A binding site that mixes oily and charged side chains poses a chemical problem: a binder must cover the nonpolar surface without stripping water from charges and leaving them unpartnered. One such site, largely helical, lies on a DUF3887 domain-containing protein from Cytophagales, the target of the nanobody described here. Every structure and every effect on binding below came from computation, not from measurement.

Target sequence: MKTILFSGILWLLAATCFGQSSDMELTNKLKEKIALACKLTDKDQIQRMQELHQTLFKKIDKTLEGPASYELVFQKPDSTLSKDLFEFIQFERLCCPWLRFQLTFSPGDGPVLLRMGDSVETKEMVYLVMELDKLPNKH

Starting nanobody: QVQLQESGGGLVQAGGSLRLSCKASGIDVSYSFVTWYRQAPGKERELVALIIGSDYPNTVDSVKGRFTISRDNVQNTVYLEMNNLKPEDTAVYYCNAIVLRFRGEYWGQGTQVTVSS

Residues are numbered sequentially along each chain, not by an antibody scheme. In the starting model, the nanobody's CDR1 loop met target Leu30, Lys33, Glu121 and Met125, CDR2 reached target Pro97 and Trp98, and CDR3 lay against target Leu26 and Leu30, flanked by salt bridges. Each variant was built on the best design so far, called the working design.

## Variant 1

Ile52Arg, Tyr56Gln and Asn58Phe in CDR2, with Gly104Gln in CDR3, were predicted to weaken binding. Ile52 had rested on target Trp98, and Tyr56 on target Pro97 and Trp98, while the other two hardly reached the target. Polar replacements may have suited those rings poorly, but the variant could not be placed reliably. The starting design stayed.

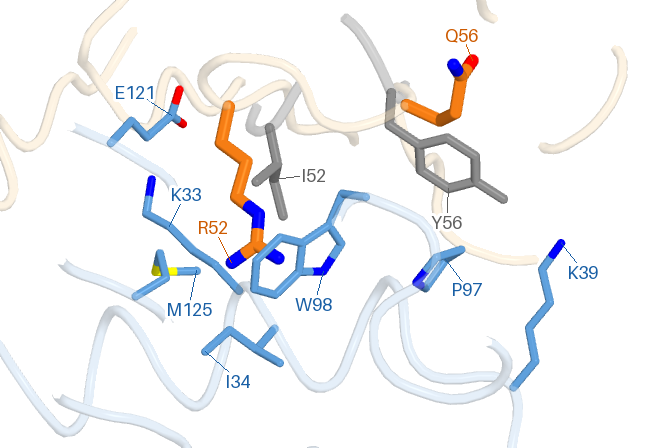
Ile52Arg and Tyr56Gln laid onto the earlier pose near target Pro97 and Trp98, with old side chains gray, new ones orange and target residues blue. These views use one predicted model apiece and draw its polar contacts as dashes; a bond that most other predictions lack is treated as absent in the text.

## Variant 2

Phe33Ala, in CDR1, scored above the start and became the working design. The ring had packed against target Leu30, Glu121 and Met125, whereas alanine only grazed Leu30 and Met125. Meanwhile, binder Tyr31 gained contact with target Ser119, Glu121 and Thr122. Removing bulk may have let the loop settle differently in this particular background.

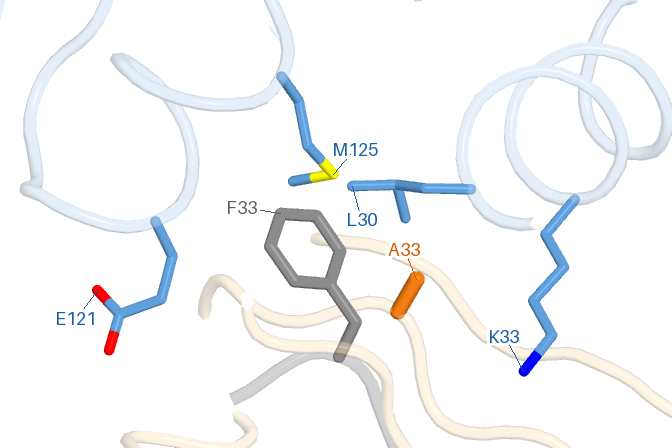
Phe33Ala beside target Leu30, Lys33, Glu121 and Met125.

## Variant 3

Gly53Pro, Ser54Val and Asn58Ile, all in CDR2, were predicted to stabilize the complex and were kept. Where glycine and serine had offered little, Pro53 met target Glu121 and Met125, and Val54 met target Trp98 and Met125. Position 58 traded a hydrogen bond to the backbone of target Leu36 for packing against Leu36 and Ala37. Added nonpolar coverage probably helped, though no single replacement could be credited.

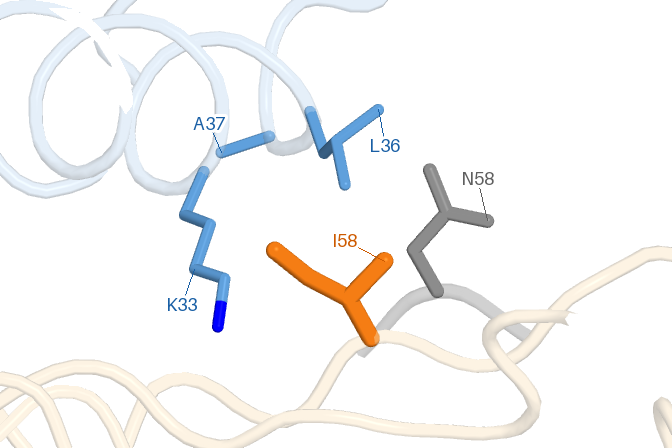
Asn58Ile beside target Lys33, Leu36 and Ala37.

## Variant 4

Val54Gln in CDR2, with Asn96Leu, Leu100Tyr and Arg103Leu in CDR3, scored far below the working design and was dropped. No trustworthy pose emerged. Asn96 had hydrogen-bonded to target Lys33 and Arg103 to target Thr27, which leucine side chains cannot do. The other replacements may have disturbed packing around target Met125, which both Val54 and Leu100 had touched.

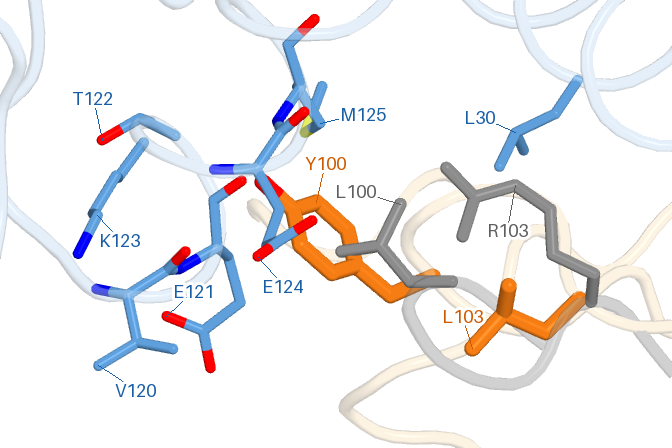
Arg103Leu and Leu100Tyr laid onto the earlier pose, with target Leu30, Glu121, Glu124 and Met125.

## Variant 5

With Thr35Ser in CDR1, Ile52Val and Tyr56Trp in CDR2, and Leu100Ile in CDR3, the nanobody was predicted to bind much more weakly. Ser35 kept the hydrogen bond to target Lys33, but position 52 lost target Ile34, position 56 exchanged target Ala37 for Trp98, and position 100 exchanged target Leu30 for Leu128. Binder Leu50 and Ile58 also came away from target Leu36. Small packing shifts may have added up, and the set was discarded.

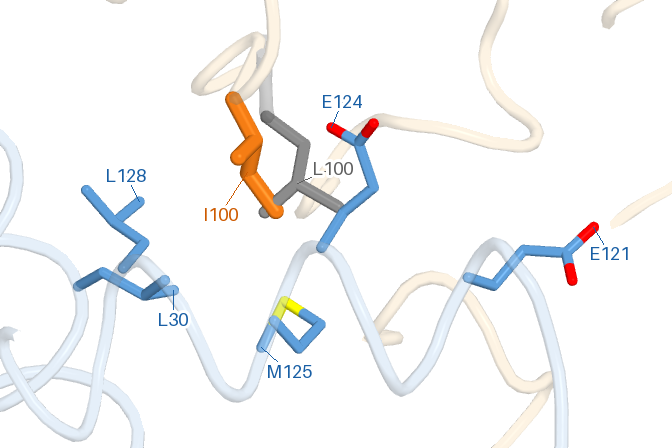
Leu100Ile among target Leu30, Glu124, Met125 and Leu128.

## Variant 6

Tyr31Arg in CDR1 and Ile58Asn in CDR2 were predicted to destabilize the complex greatly, so the working design stood. Arg31 formed a salt bridge with target Glu121 in place of tyrosine's packing on Val120 and Glu121. Asn58 regained its bond to the backbone of target Leu36 at the expense of packing, and binder Arg103 lost its bond to target Thr27. These exchanges did not readily explain so large a drop.

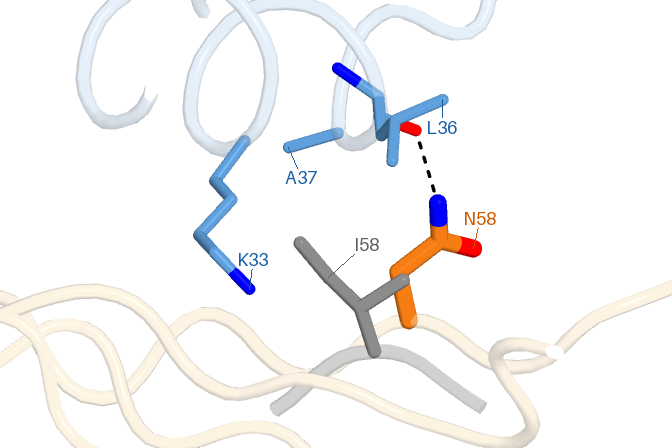
Ile58Asn beside target Lys33, Leu36 and Ala37.

## Variant 7

Ala33Phe, Leu50Val, Ile58Asn and Leu100Ile, spanning all three loops, were predicted to strengthen binding and were carried forward. The restored Phe33 lay against target Leu30, Lys33, Ile34 and Met125, where alanine had only brushed Leu30. Val50 kept target Lys33 but released Leu36, Asn58 preserved the packing on target Leu36 and Ala37, and Ile100 added target Glu121. Since removing the same ring had helped earlier, its value probably depended on its neighbours.

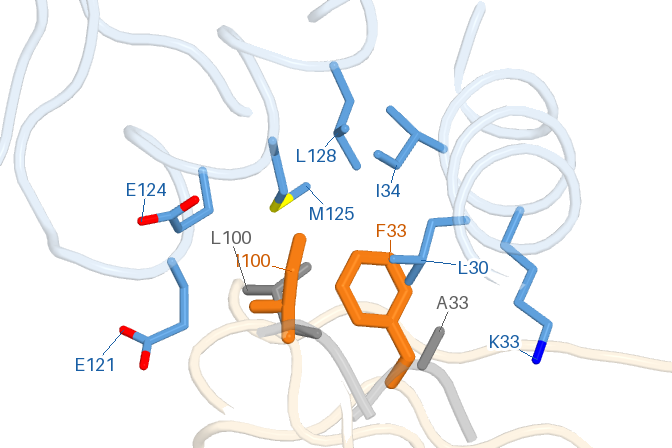
Leu100Ile and Ala33Phe with target Leu30, Lys33, Ile34, Glu124 and Met125.

## Variant 8

Tyr56Phe and Asn58Ser in CDR2, with Ile100Val and Arg101Tyr in CDR3, scored below the working design and were not kept. Phe56 added contact with target Trp98, and Ser58 hydrogen-bonded to the target backbone at Leu36 and Ala37. However, the shorter Val100 lost target Leu30, Glu121 and Met125, and Tyr101 found no lasting partner where arginine had paired with target Glu121. The CDR3 losses plausibly outweighed the gains.

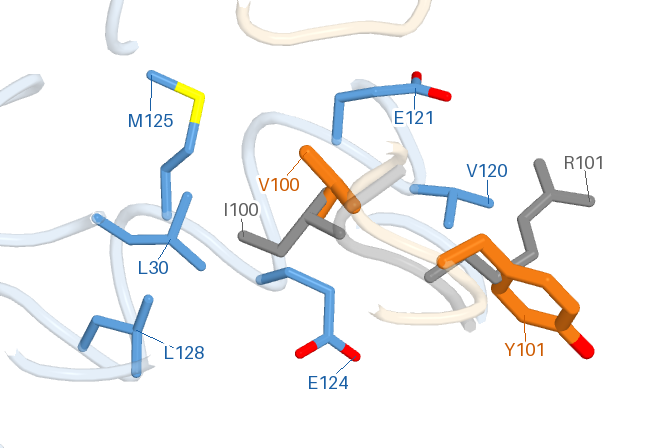
Ile100Val and Arg101Tyr near target Leu30, Val120, Glu121, Glu124 and Met125.

## Variant 9

A variant carrying Ile52Gly and Pro53Leu in CDR2 and Asn96Thr and Ile98Tyr in CDR3 was predicted to bind far worse and was set aside. Glycine gave up the packing on target Trp98 and Met125, Leu53 only skimmed the surface proline had covered, and Thr96 lost the hydrogen bond to target Lys33. Tyr98 reached target Lys29 and Lys33 and bonded to the backbone of target Leu26, apparently too little to compensate.

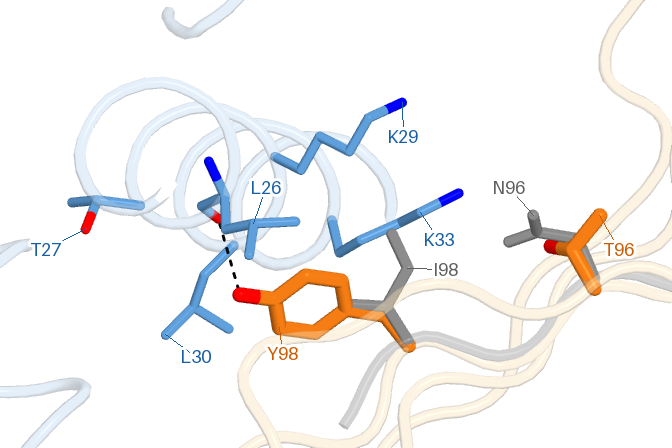
Ile98Tyr and Asn96Thr near target Leu26, Lys29, Leu30 and Lys33, with the old binder laid onto the new pose.

## Variant 10

Phe33Tyr in CDR1, with Ile52Val, Pro53Gln and Tyr56Ala in CDR2, was predicted to weaken binding sharply and was rejected. Phe33, Ile52 and Pro53 had all touched target Met125, and Tyr56 had covered target Pro97. Polar groups beside the methionine and smaller side chains nearby could have spoiled this hydrophobic cluster, although the new pose was too uncertain to tell.

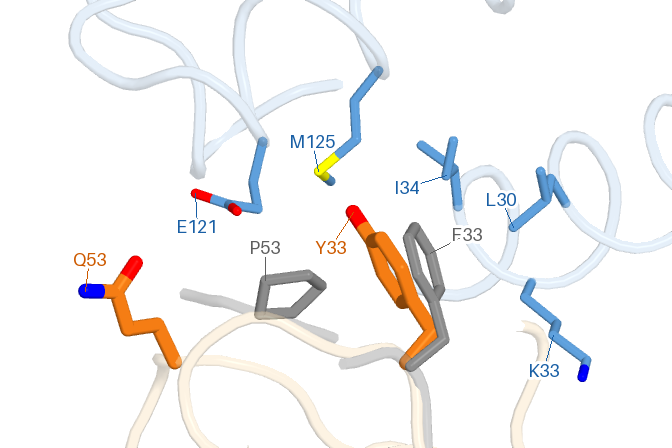
Phe33Tyr and Pro53Gln laid onto the earlier pose near target Leu30, Ile34, Glu121 and Met125.

## Variant 11

With Tyr31Arg in CDR1 and Asn58Asp in CDR2, the nanobody was predicted to bind more tightly, and it became the working design. Arg31 kept tyrosine's packing on target Glu121 and took over the salt bridge from binder Arg101. Asp58 left target Leu36 and Ala37 and merely grazed Lys39, while binder Val54, Thr59 and Asp61 gained target Met125, Trp98 and Leu36, respectively. Tyr31Arg had also appeared in the much poorer variant 6, suggesting that the surrounding sequence mattered more than the salt bridge alone.

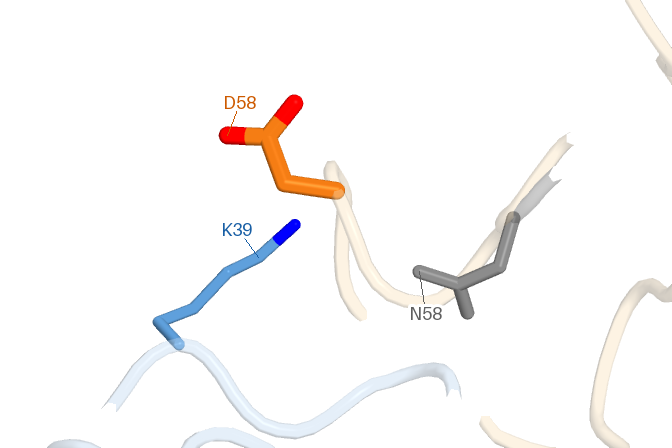
Asn58Asp near target Lys39, with the old binder laid onto the new pose.

## Variant 12

Ile52Phe, in CDR2, scored about level with the working design, so isoleucine stayed. The ring retained target Trp98 and Met125 and added Lys33, Ile34 and Ala37. However, binder Val50 lost target Lys33 and Leu36, and binder Thr59 lost target Trp98. The larger side chain seemed to redistribute packing without improving it.

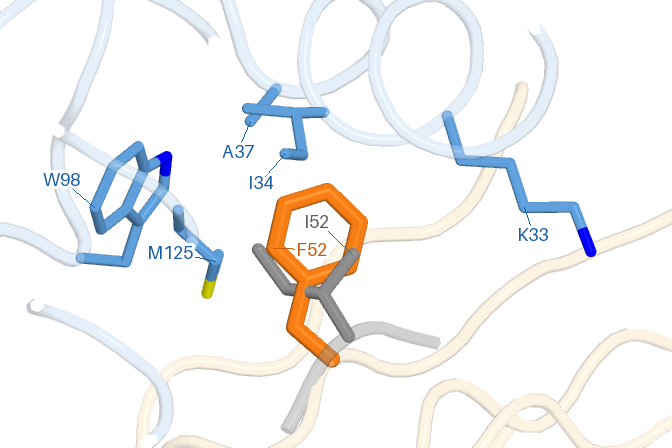
Ile52Phe among target Lys33, Ile34, Ala37, Trp98 and Met125.

## Variant 13

Arg31Leu in CDR1, with Ile98Leu and Arg101Tyr in CDR3, was predicted to destabilize the complex substantially and was dropped. Leu31 still touched target Glu121 but could not pair with its charge, and Tyr101 kept the contact with target Val120. Leu98 added target Lys29 and Lys33, while binder Thr35 and Leu47 stopped packing against that same Lys33. Removing both arginines near an acidic stretch of the target was a plausible cause.

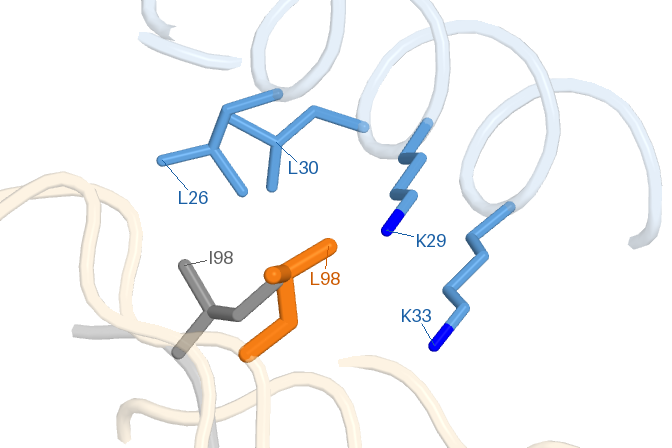
Ile98Leu beside target Leu26, Lys29, Leu30 and Lys33.

## Variant 14

Asn96Asp, in CDR3, left predicted binding essentially unchanged and was not adopted. A hydrogen bond to target Lys33 became a salt bridge. The cost of drawing a carboxylate out of water may have cancelled the added attraction.

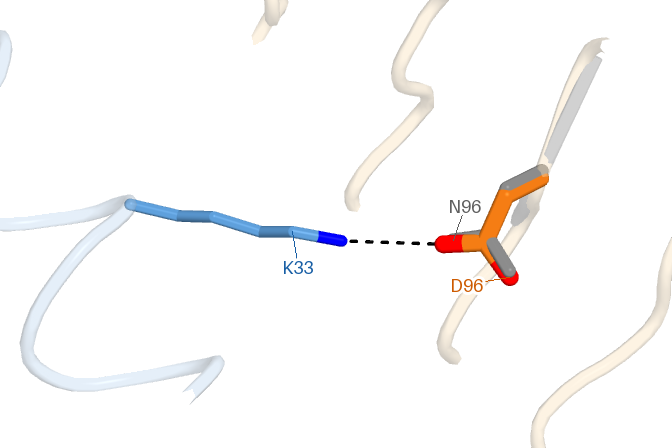
Asn96Asp facing target Lys33.

## Variant 15

Thr35Arg in CDR1, with Val50Ile and Pro53Phe in CDR2, scored far below the working design and was discarded. It gave no dependable pose. Thr35 had hydrogen-bonded to target Lys33, which Val50 also touched, so arginine may have brought crowding and a repelling charge. Phenylalanine may likewise have been too large for proline's place against target Glu121 and Met125.

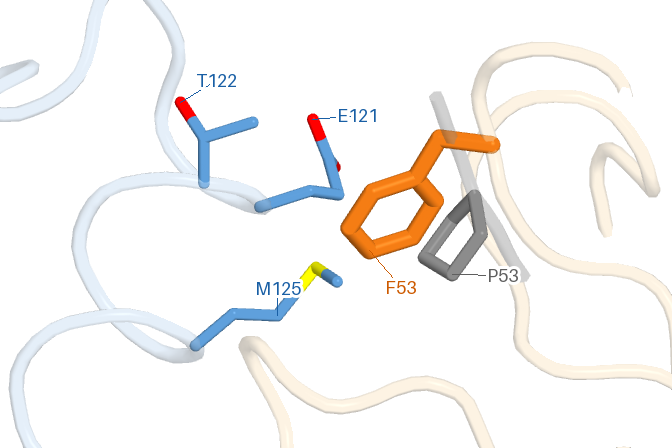
Pro53Phe laid onto the earlier pose near target Glu121, Thr122 and Met125.

## The resulting design

Variant 11 was the best overall and was predicted to bind far better than the start, with a confidently modelled interface. It carried Tyr31Arg, Leu50Val, Gly53Pro, Ser54Val, Asn58Asp and Leu100Ile, with Phe33 removed and then restored.

Final nanobody: QVQLQESGGGLVQAGGSLRLSCKASGIDVSRSFVTWYRQAPGKERELVAVIIPVDYPDTVDSVKGRFTISRDNVQNTVYLEMNNLKPEDTAVYYCNAIVIRFRGEYWGQGTQVTVSS

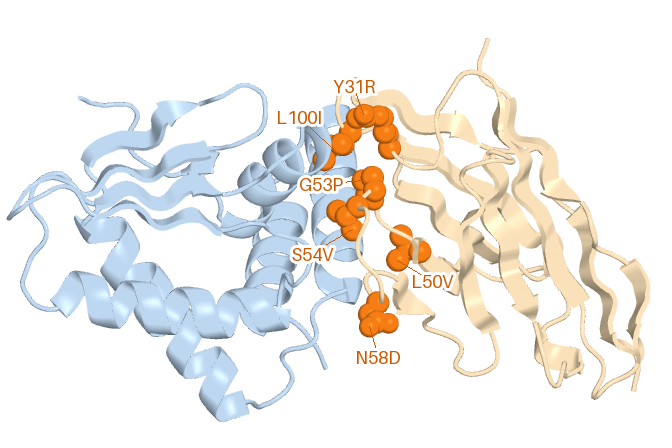
The whole final complex, with the target pale blue, the binder pale orange and side chains that differ from the start as orange spheres.

## What this target wants

The predictions favored nonpolar cover for target Leu30, Pro97, Trp98 and Met125, supplied by binder Phe33, Ile52, Pro53, Val54, Tyr56, Ile98 and Ile100. Fit seemed to matter more than size: phenylalanine at binder position 52 brought no gain, and its worth at position 33 varied with context.

They also favored partners for the target's charges. Binder Thr35, framework Tyr37 and Asn96 hydrogen-bonded to target Lys33, with aspartate serving about equally at position 96. Binder Arg31, Arg103 and Glu105 paired with target Glu121, Asp23 and Lys29, respectively. Binder position 58 showed no consistent preference.

Most replacements came in groups, so the warnings apply to combinations. The predictions disfavored sets that shrank binder positions 52 or 100, put long polar side chains into the hydrophobic cluster, replaced Pro53 with something bulkier, set a positive charge beside target Lys33, or removed the arginines near target Glu121.